Interviewer: What is the target?

Designer: It is a DUF448 domain-containing protein from Actinomycetota, possibly just one domain of it. The binder is a nanobody.

Interviewer: The target's sequence is: MDRPARIDFLAVIPVRTCIGCRRPAAKPDLVRLVWDTAAGAVRVDRRQVLPGRGCYLHPGCGAAVVKRRAVGRALRRVVDGEQVATLLAAEGLT

The starting nanobody, numbered sequentially along its chain, is: QVQLVESGGGLVQAGGSLRLSCAASGSIPRIFRMGWYRQAPGKQRELVAAITSSGTITYADSVKGRFTLSRDNAKNTVYLQMNSLKPEDTAVYYCNVLTVRPYWGQGTQVTVSS

Co-folded model of the target and the binder:
Amino acid sequence: MDRPARIDFLAVIPVRTCIGCRRPAAKPDLVRLVWDTAAGAVRVDRRQVLPGRGCYLHPGCGAAVVKRRAVGRALRRVVDGEQVATLLAAEGLT
Amino acid sequence: QVQLVESGGGLVQAGGSLRLSCAASGSIPRIFRMGWYRQAPGKQRELVAAITSSGTITYADSVKGRFTLSRDNAKNTVYLQMNSLKPEDTAVYYCNVLTVRPYWGQGTQVTVSS
């Protein structure tokens, strides 16, 4: 039976800024989006393991992310805003 | 889901022409982009040409003026007319359809001999 005191590796938790609300949060509390160069498209990277430039959002910040057009800016890519909105909605992030 | 049917590849002499087609069928969600990528042995897959739902077409610099992308929206089909083919155009050409996520064809080989 694991106890909370056995999580020493969590003492060094990376922090990232949510591109929706622009506030910092622990990386595990955020959802990562990446540019998939092979597909020419934005991907949701829930395991936070995919290579390439990424950006982060709170699960509930998708509407703000869409309104601000934040994904294209953060990934430095031209993205279709409606496709991103459709993706985030399908992933339960709006 | 989306099914992609590709046709038109093959072997052609340098300077020749080929026409690729890709038809999307099945339960098709909103399409945001359709087009073609290619991958030569040992190289990364690269964009060749794509058309967005608004009608904007993008071409790779290496194919501009030689390749023409067109679309038949009623049939959810894109065509790639490839003229003035060069040996460096040799690759597997993949149809790509972007809905909420990307869909890929199985790929069709284009081989340009000198």

Where does it sit?

Designer: Across two patches of the target. Ala39, Gly40 and Ala41 offer backbone and small side chains, while a helix presents Glu82, Gln83, Thr86 and Leu87. The nanobody reaches both with its CDR1 and CDR3 loops. Every structure and outcome here is computed, and none is confirmed by experiment.

Interviewer: What does glutamine in place of the binder's Asn96 do?

Designer: It makes the design more likely to bind, by the model. Asn96, at the base of CDR3, only grazes the target's Ala39. Glutamine carries the same amide one carbon farther out, apparently enough to hydrogen bond to that residue's backbone. This becomes the working design.

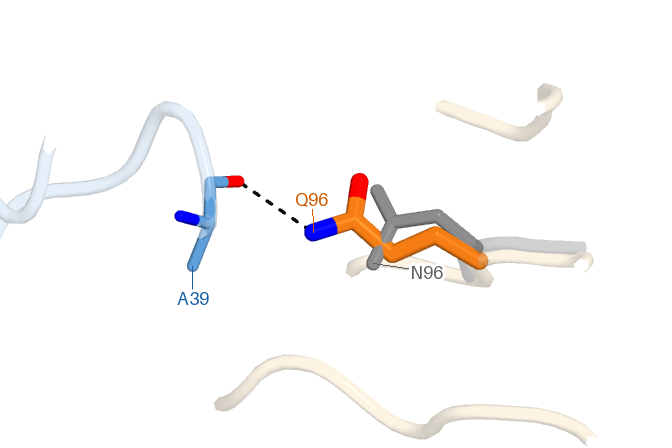
Glutamine in place of Asn96 beside Ala39, with the old side chain gray, the new one orange and the target's residues blue. Here and below, any dashes link polar atoms that lie close in one sampled model; the discussion ignores those that don't recur across predictions.

Interviewer: And tyrosine in place of Arg33, in CDR1?

Designer: The model finds that far less likely to bind. Arg33 hydrogen bonds to the backbone of the target's Ala39 and Gly40, and with tyrosine the nanobody has no reliable placement. A rigid ring with one hydroxyl probably cannot match arginine's flexible reach and several donors. Arg33 stays.

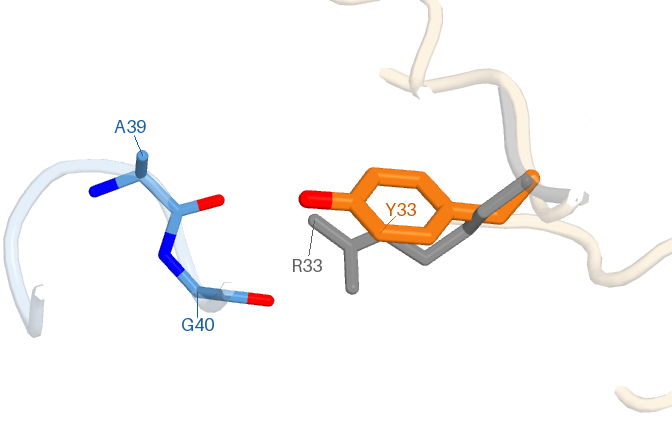
Tyrosine in place of Arg33 near Ala39 and Gly40, with the variant laid onto the earlier pose.

Interviewer: What about phenylalanine in place of Leu98, in CDR3?

Designer: Predicted binding becomes much less likely. Leu98 rests against the target's Ala41 and Gln83, spanning the two patches. With phenylalanine the model cannot settle on a pose, perhaps because the ring is too bulky for that gap.

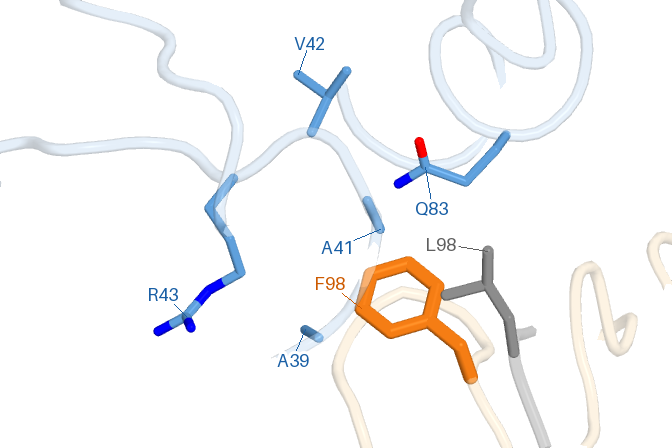
Phenylalanine in place of Leu98, with Ala41, Gln83 and nearby target residues.

Interviewer: And serine in place of Leu98?

Designer: That too is far less likely to bind, by the model, and the pose is again uncertain. Small, polar serine would leave the space by Ala41 and Gln83 unfilled. Together, the two designs suggest a need for a medium-sized hydrophobic side chain, so leucine remains.

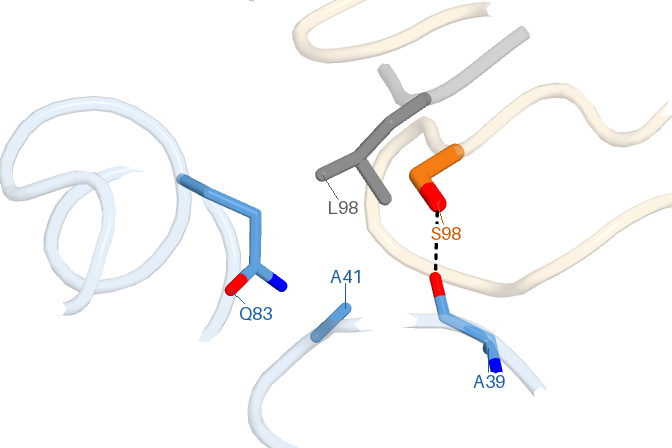
Serine in place of Leu98, with Ala39, Ala41 and Gln83.

Interviewer: How about asparagine in place of Phe32 with histidine in place of Arg33?

Designer: The modelled chance of binding falls sharply. In the working design, Phe32 lies against the target's Asp80, Glu82 and Gln83, while Arg33 holds the backbone of the other patch. The pair removes a broad ring and a long donor at once, leaving no dependable pose. Either could be responsible, and neither is kept.

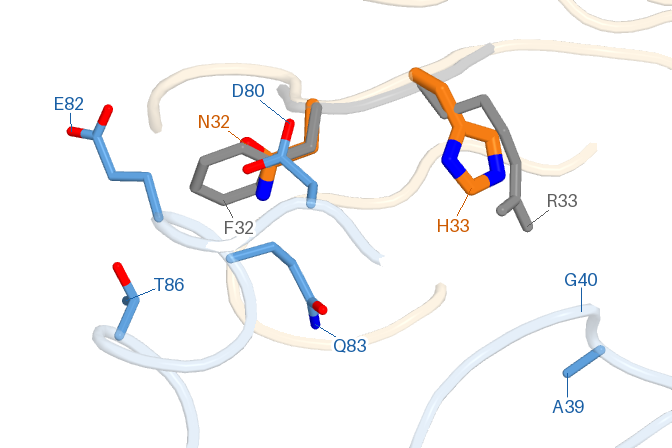
Asparagine in place of Phe32 and histidine in place of Arg33, laid onto the earlier pose near Ala39, Gly40, Glu82 and Gln83.

Interviewer: What of histidine in place of Arg30 with threonine in place of Arg33?

Designer: By the model, this design is much less likely to bind. Arg30, in CDR1, forms a salt bridge with the target's Glu82, whereas histidine finds no lasting partner. The nanobody shifts to another pose, with Thr33 against the target's Ile13 instead of bonding to Ala39 and Gly40. Both arginines stay.

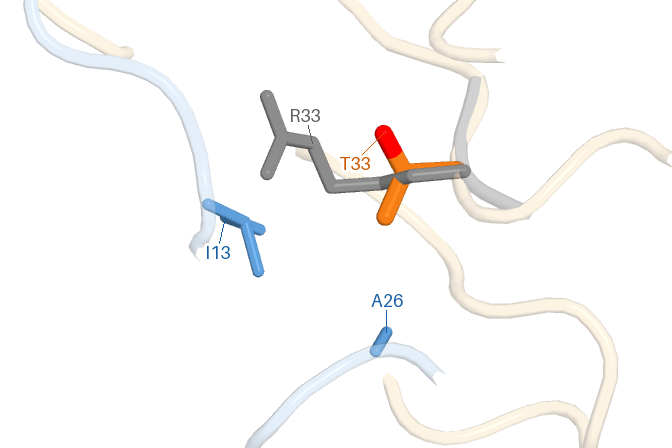
Threonine in place of Arg33, with Ile13 and Ala26, and the old binder laid onto the new pose.

Interviewer: What happens with tyrosine in place of Pro102, in CDR3?

Designer: The design is more likely to bind, the model says. Proline touches only the target's Ala39. Tyrosine covers Ala39 and Ala41 and hydrogen bonds to Asp36, so a flat ring with a polar tip seems to suit small residues bordered by an acid. Elsewhere, the binder's Arg101 gains a salt bridge to the target's Glu91, and Leu98 loses contact with Ala41. Tyr102 joins Gln96 in the working design.

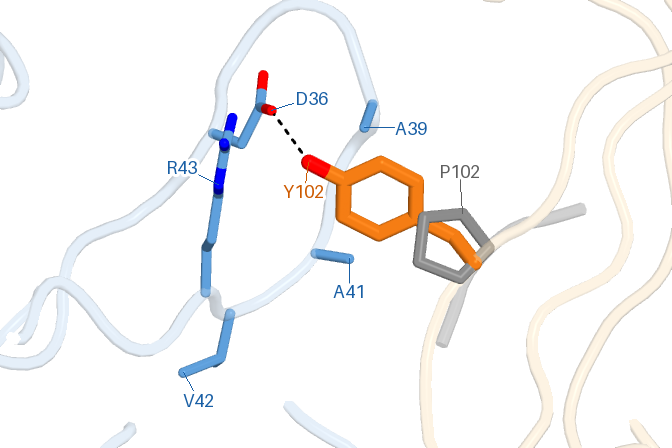
Tyrosine in place of Pro102, with Asp36, Ala39, Ala41 and their neighbors.

Interviewer: Staying in CDR3, what about methionine in place of Val100 with serine in place of Arg101?

Designer: Binding is predicted to be far less likely. Val100 nestles against the target's Thr86 and Leu87 and makes a backbone hydrogen bond to Gln83. Methionine keeps the bond and Thr86 but trades Leu87 for Ala90, and serine gives up the salt bridge to Glu91. The binder's Phe32 picks up Asp80 and its Tyr102 picks up Arg43, evidently without compensating. The pair is dropped.

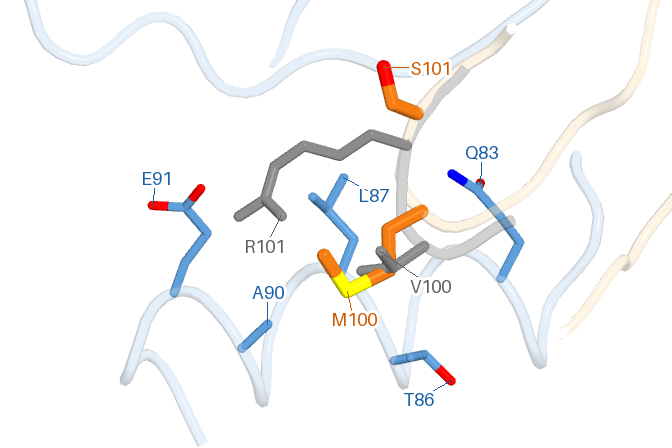
Methionine in place of Val100 and serine in place of Arg101, with Thr86, Leu87, Ala90 and Glu91.

Interviewer: And serine in place of Phe32?

Designer: Much less likely to bind, by the model. Here the ring covers the target's Glu82, Gln83 and Thr86, and without it no pose is trustworthy. Even polar side chains have carbon surfaces for a ring to lie on, and serine is probably too small to cover them.

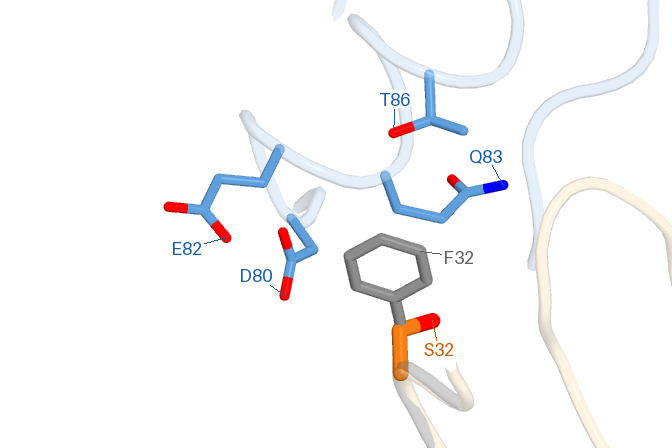
Serine in place of Phe32, laid onto the earlier pose near Glu82, Gln83 and Thr86.

Interviewer: How does aspartate in place of Val100 fare?

Designer: The model rates it far less likely to bind. The backbone bond to Gln83 and the Thr86 contact survive, but Ala90 replaces Leu87 as a neighbor, and the binder's Tyr102 touches the target's Arg43. Pressing a charge against this largely uncharged stretch of helix is probably costly. Valine stays.

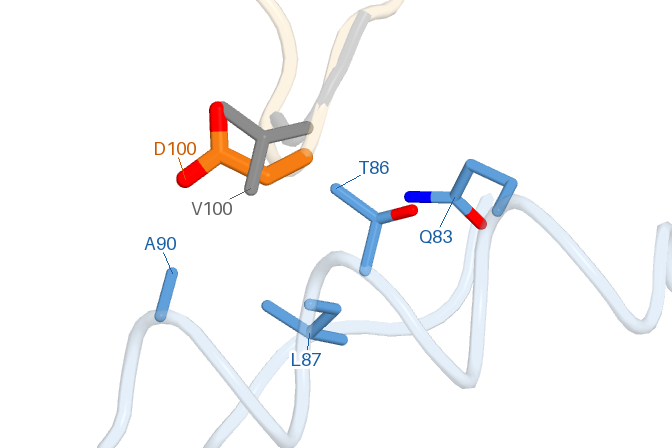
Aspartate in place of Val100, with Gln83, Thr86, Leu87 and Ala90.

Interviewer: What about histidine in place of Phe32 with isoleucine in place of Val100?

Designer: The predicted likelihood of binding drops steeply. Both original residues lean on the target's helix, sharing Gln83 and Thr86, and the new pair yields no convincing pose. Histidine is a smaller, more polar ring and isoleucine adds a carbon, but their effects cannot be separated. Neither is carried forward.

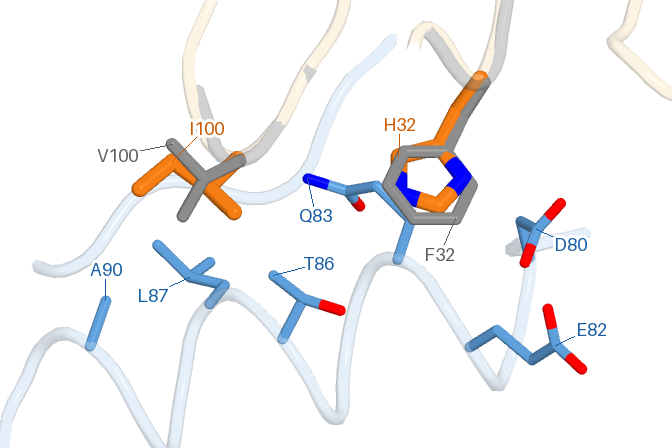
Histidine in place of Phe32 and isoleucine in place of Val100, laid onto the earlier pose near Glu82, Gln83, Thr86 and Leu87.

Interviewer: And proline in place of Phe32?

Designer: That leaves the design far less likely to bind in the prediction, with no clear pose. Proline cannot spread over Glu82, Gln83 and Thr86 as the aromatic ring does, and it may also distort CDR1. Phe32 remains.

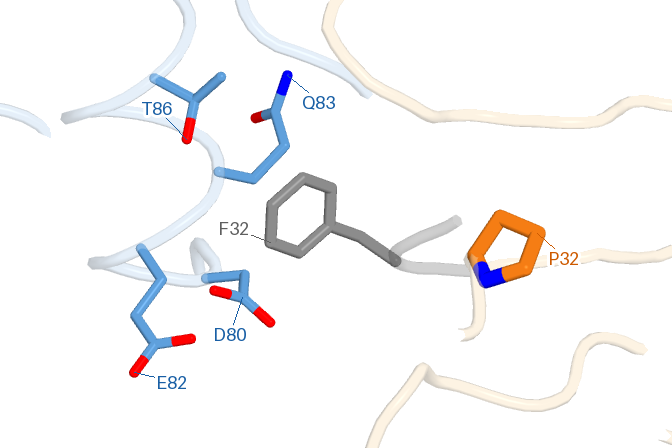
Proline in place of Phe32, laid onto the earlier pose near Glu82, Gln83 and Thr86.

Interviewer: What comes of histidine in place of Arg30 with tyrosine in place of Arg101?

Designer: The design is about as likely to bind as before, by the model. His30 loses the salt bridge to the target's Glu82. Tyr101 exchanges the salt bridge to Glu91 for a hydrogen bond and adds contact with Leu87. Both replacements may be neutral, or one may offset the other. The working design is unchanged.

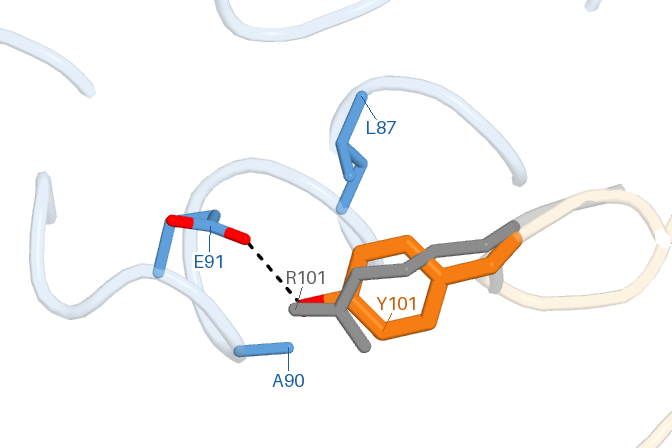
Tyrosine in place of Arg101, with Leu87, Ala90 and Glu91.

Interviewer: And aspartate in place of Arg30?

Designer: The model makes binding much less likely. The salt bridge to Glu82 goes, and aspartate makes no stable contact. Since histidine also loses that bridge yet is tolerated alongside Tyr101, the added problem may be a negative charge near the target's glutamate. Arg30 is retained.

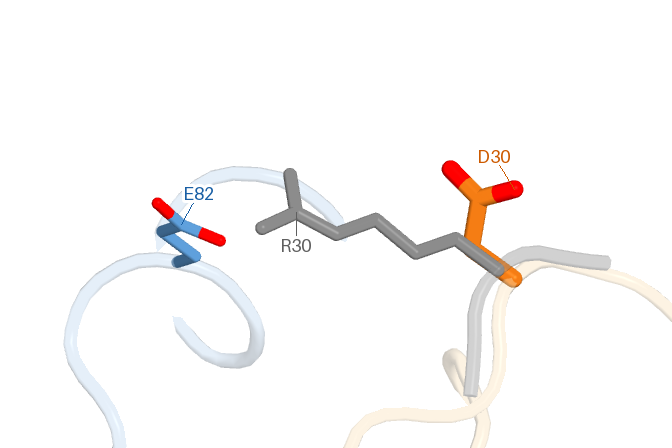
Aspartate in place of Arg30, with Glu82.

Interviewer: How about histidine in place of Thr99 with threonine in place of Val100?

Designer: That design is less likely to bind, by the model. Both CDR3 positions keep their backbone bonds to the target's Gln83, but Thr100 touches Thr86 without Leu87. Swapping a methyl for a hydroxyl may be unfavorable there, although His99 could also contribute. The pair is not adopted.

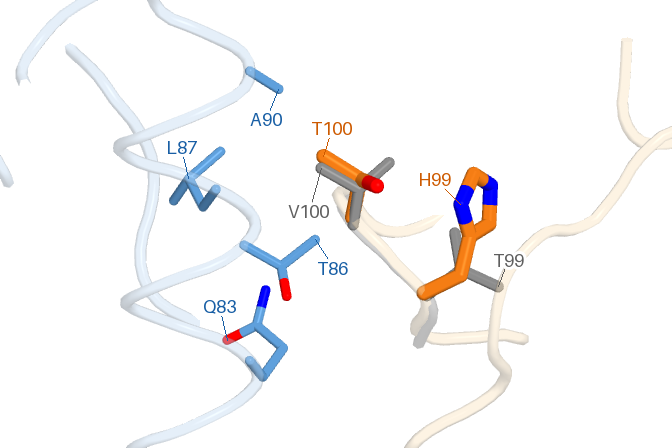
Histidine in place of Thr99 and threonine in place of Val100, with Gln83, Thr86 and Leu87.

Interviewer: What does leucine in place of Val100 do?

Designer: It makes modelled binding far less likely, and no firm pose emerges. Leucine is hydrophobic like valine but longer. With the backbone bonded to Gln83, there may be little room for it against Thr86 and Leu87, so valine stays.

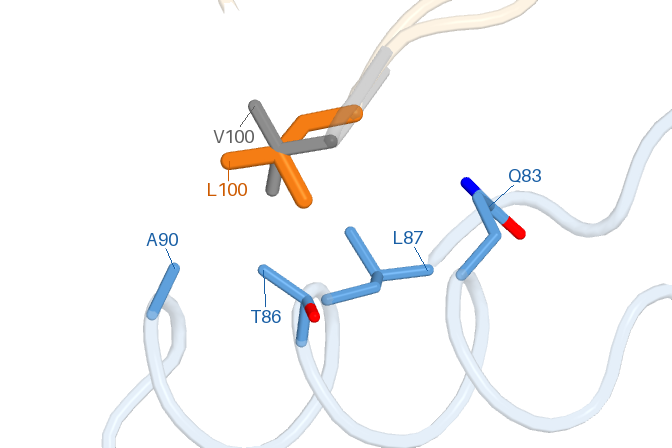
Leucine in place of Val100, with Gln83, Thr86, Leu87 and Ala90.

Interviewer: And alanine in place of Val100 with histidine in place of Arg101?

Designer: By the model, this one is more likely to bind. Ala100 keeps the backbone bond to the target's Gln83 and the Thr86 contact, but lets go of Leu87. His101 takes over Leu87 and hydrogen bonds to Glu91, where arginine had a salt bridge. A small residue may make room for the neighboring ring, though neither replacement can be credited alone. Both enter the working design.

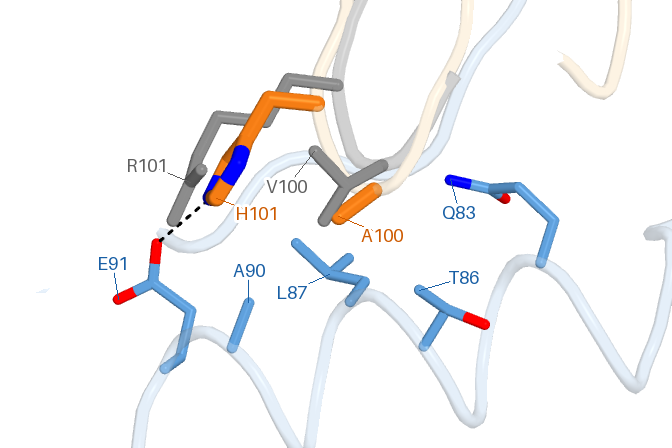
Alanine in place of Val100 and histidine in place of Arg101, with Gln83, Thr86, Leu87 and Glu91.

Interviewer: In this working design, what does serine in place of Phe32 do?

Designer: It is again far less likely to bind, according to the model. This time there is a pose, with serine touching the target's Glu82 and Gln83 but not Thr86. The binder's Ser53 gains a hydrogen bond to Glu82, and Leu98 regains Ala41. However, Thr99 loses its backbone bond to Gln83, His101 leaves Leu87, and the framework's Tyr37 loses its packing against Ala39. The ring seems to help seat the whole interface, and it stays.

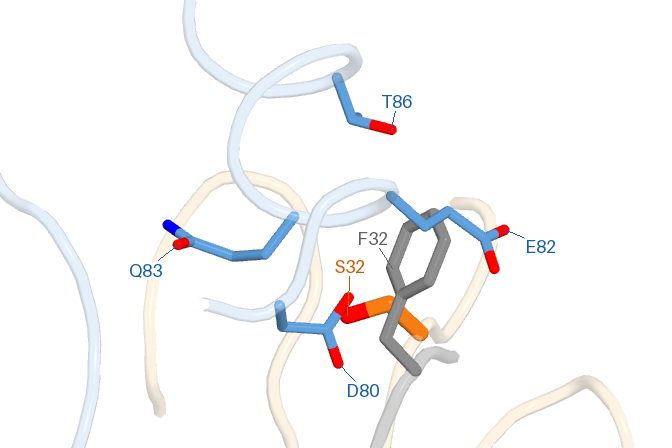
Serine in place of Phe32, with Asp80, Glu82, Gln83 and Thr86.

Interviewer: Which design is best overall?

Designer: The one carrying Gln96, Ala100, His101 and Tyr102. The model finds it far more likely to bind than the starting nanobody and is confident of its interface.

Its sequence is: QVQLVESGGGLVQAGGSLRLSCAASGSIPRIFRMGWYRQAPGKQRELVAAITSSGTITYADSVKGRFTLSRDNAKNTVYLQMNSLKPEDTAVYYCQVLTAHYYWGQGTQVTVSS

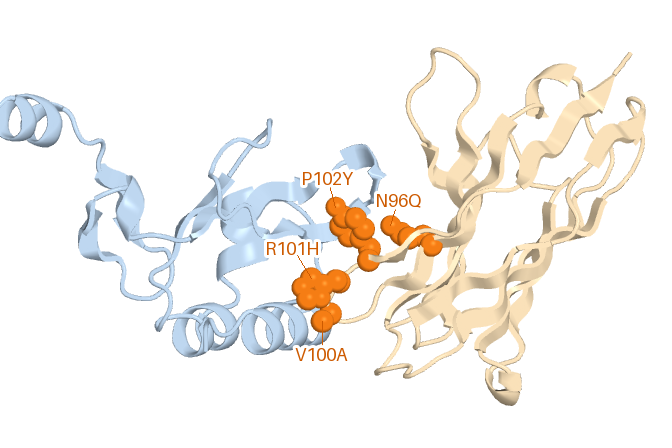
The final complex, with the target pale blue, the binder pale orange and the side chains that differ from the start as orange spheres.

Interviewer: So what does this target want from a binder?

Designer: The predictions favor holding both patches. Around the target's Ala39 and Gly40, they favor hydrogen bonds to the backbone, supplied by the binder's Arg33, Gln96 and Tyr37, with the framework's Trp104 resting alongside. Tyr102 adds a ring over Ala39 and Ala41 and a polar tip for Asp36.

Along the target's helix, they favor phenylalanine at binder position 32, medium-sized leucine at 98, and backbone bonds from 99 and 100 to Gln83. Position 100 does best small and nonpolar, paired with a ring at 101 that can touch Leu87 and hydrogen bond to Glu91. Arginine at 30 complements Glu82.

The things to avoid are negative charge at 30 or 100, extra bulk at 100, a much larger or smaller residue at 98, and the loss of Phe32 or Arg33.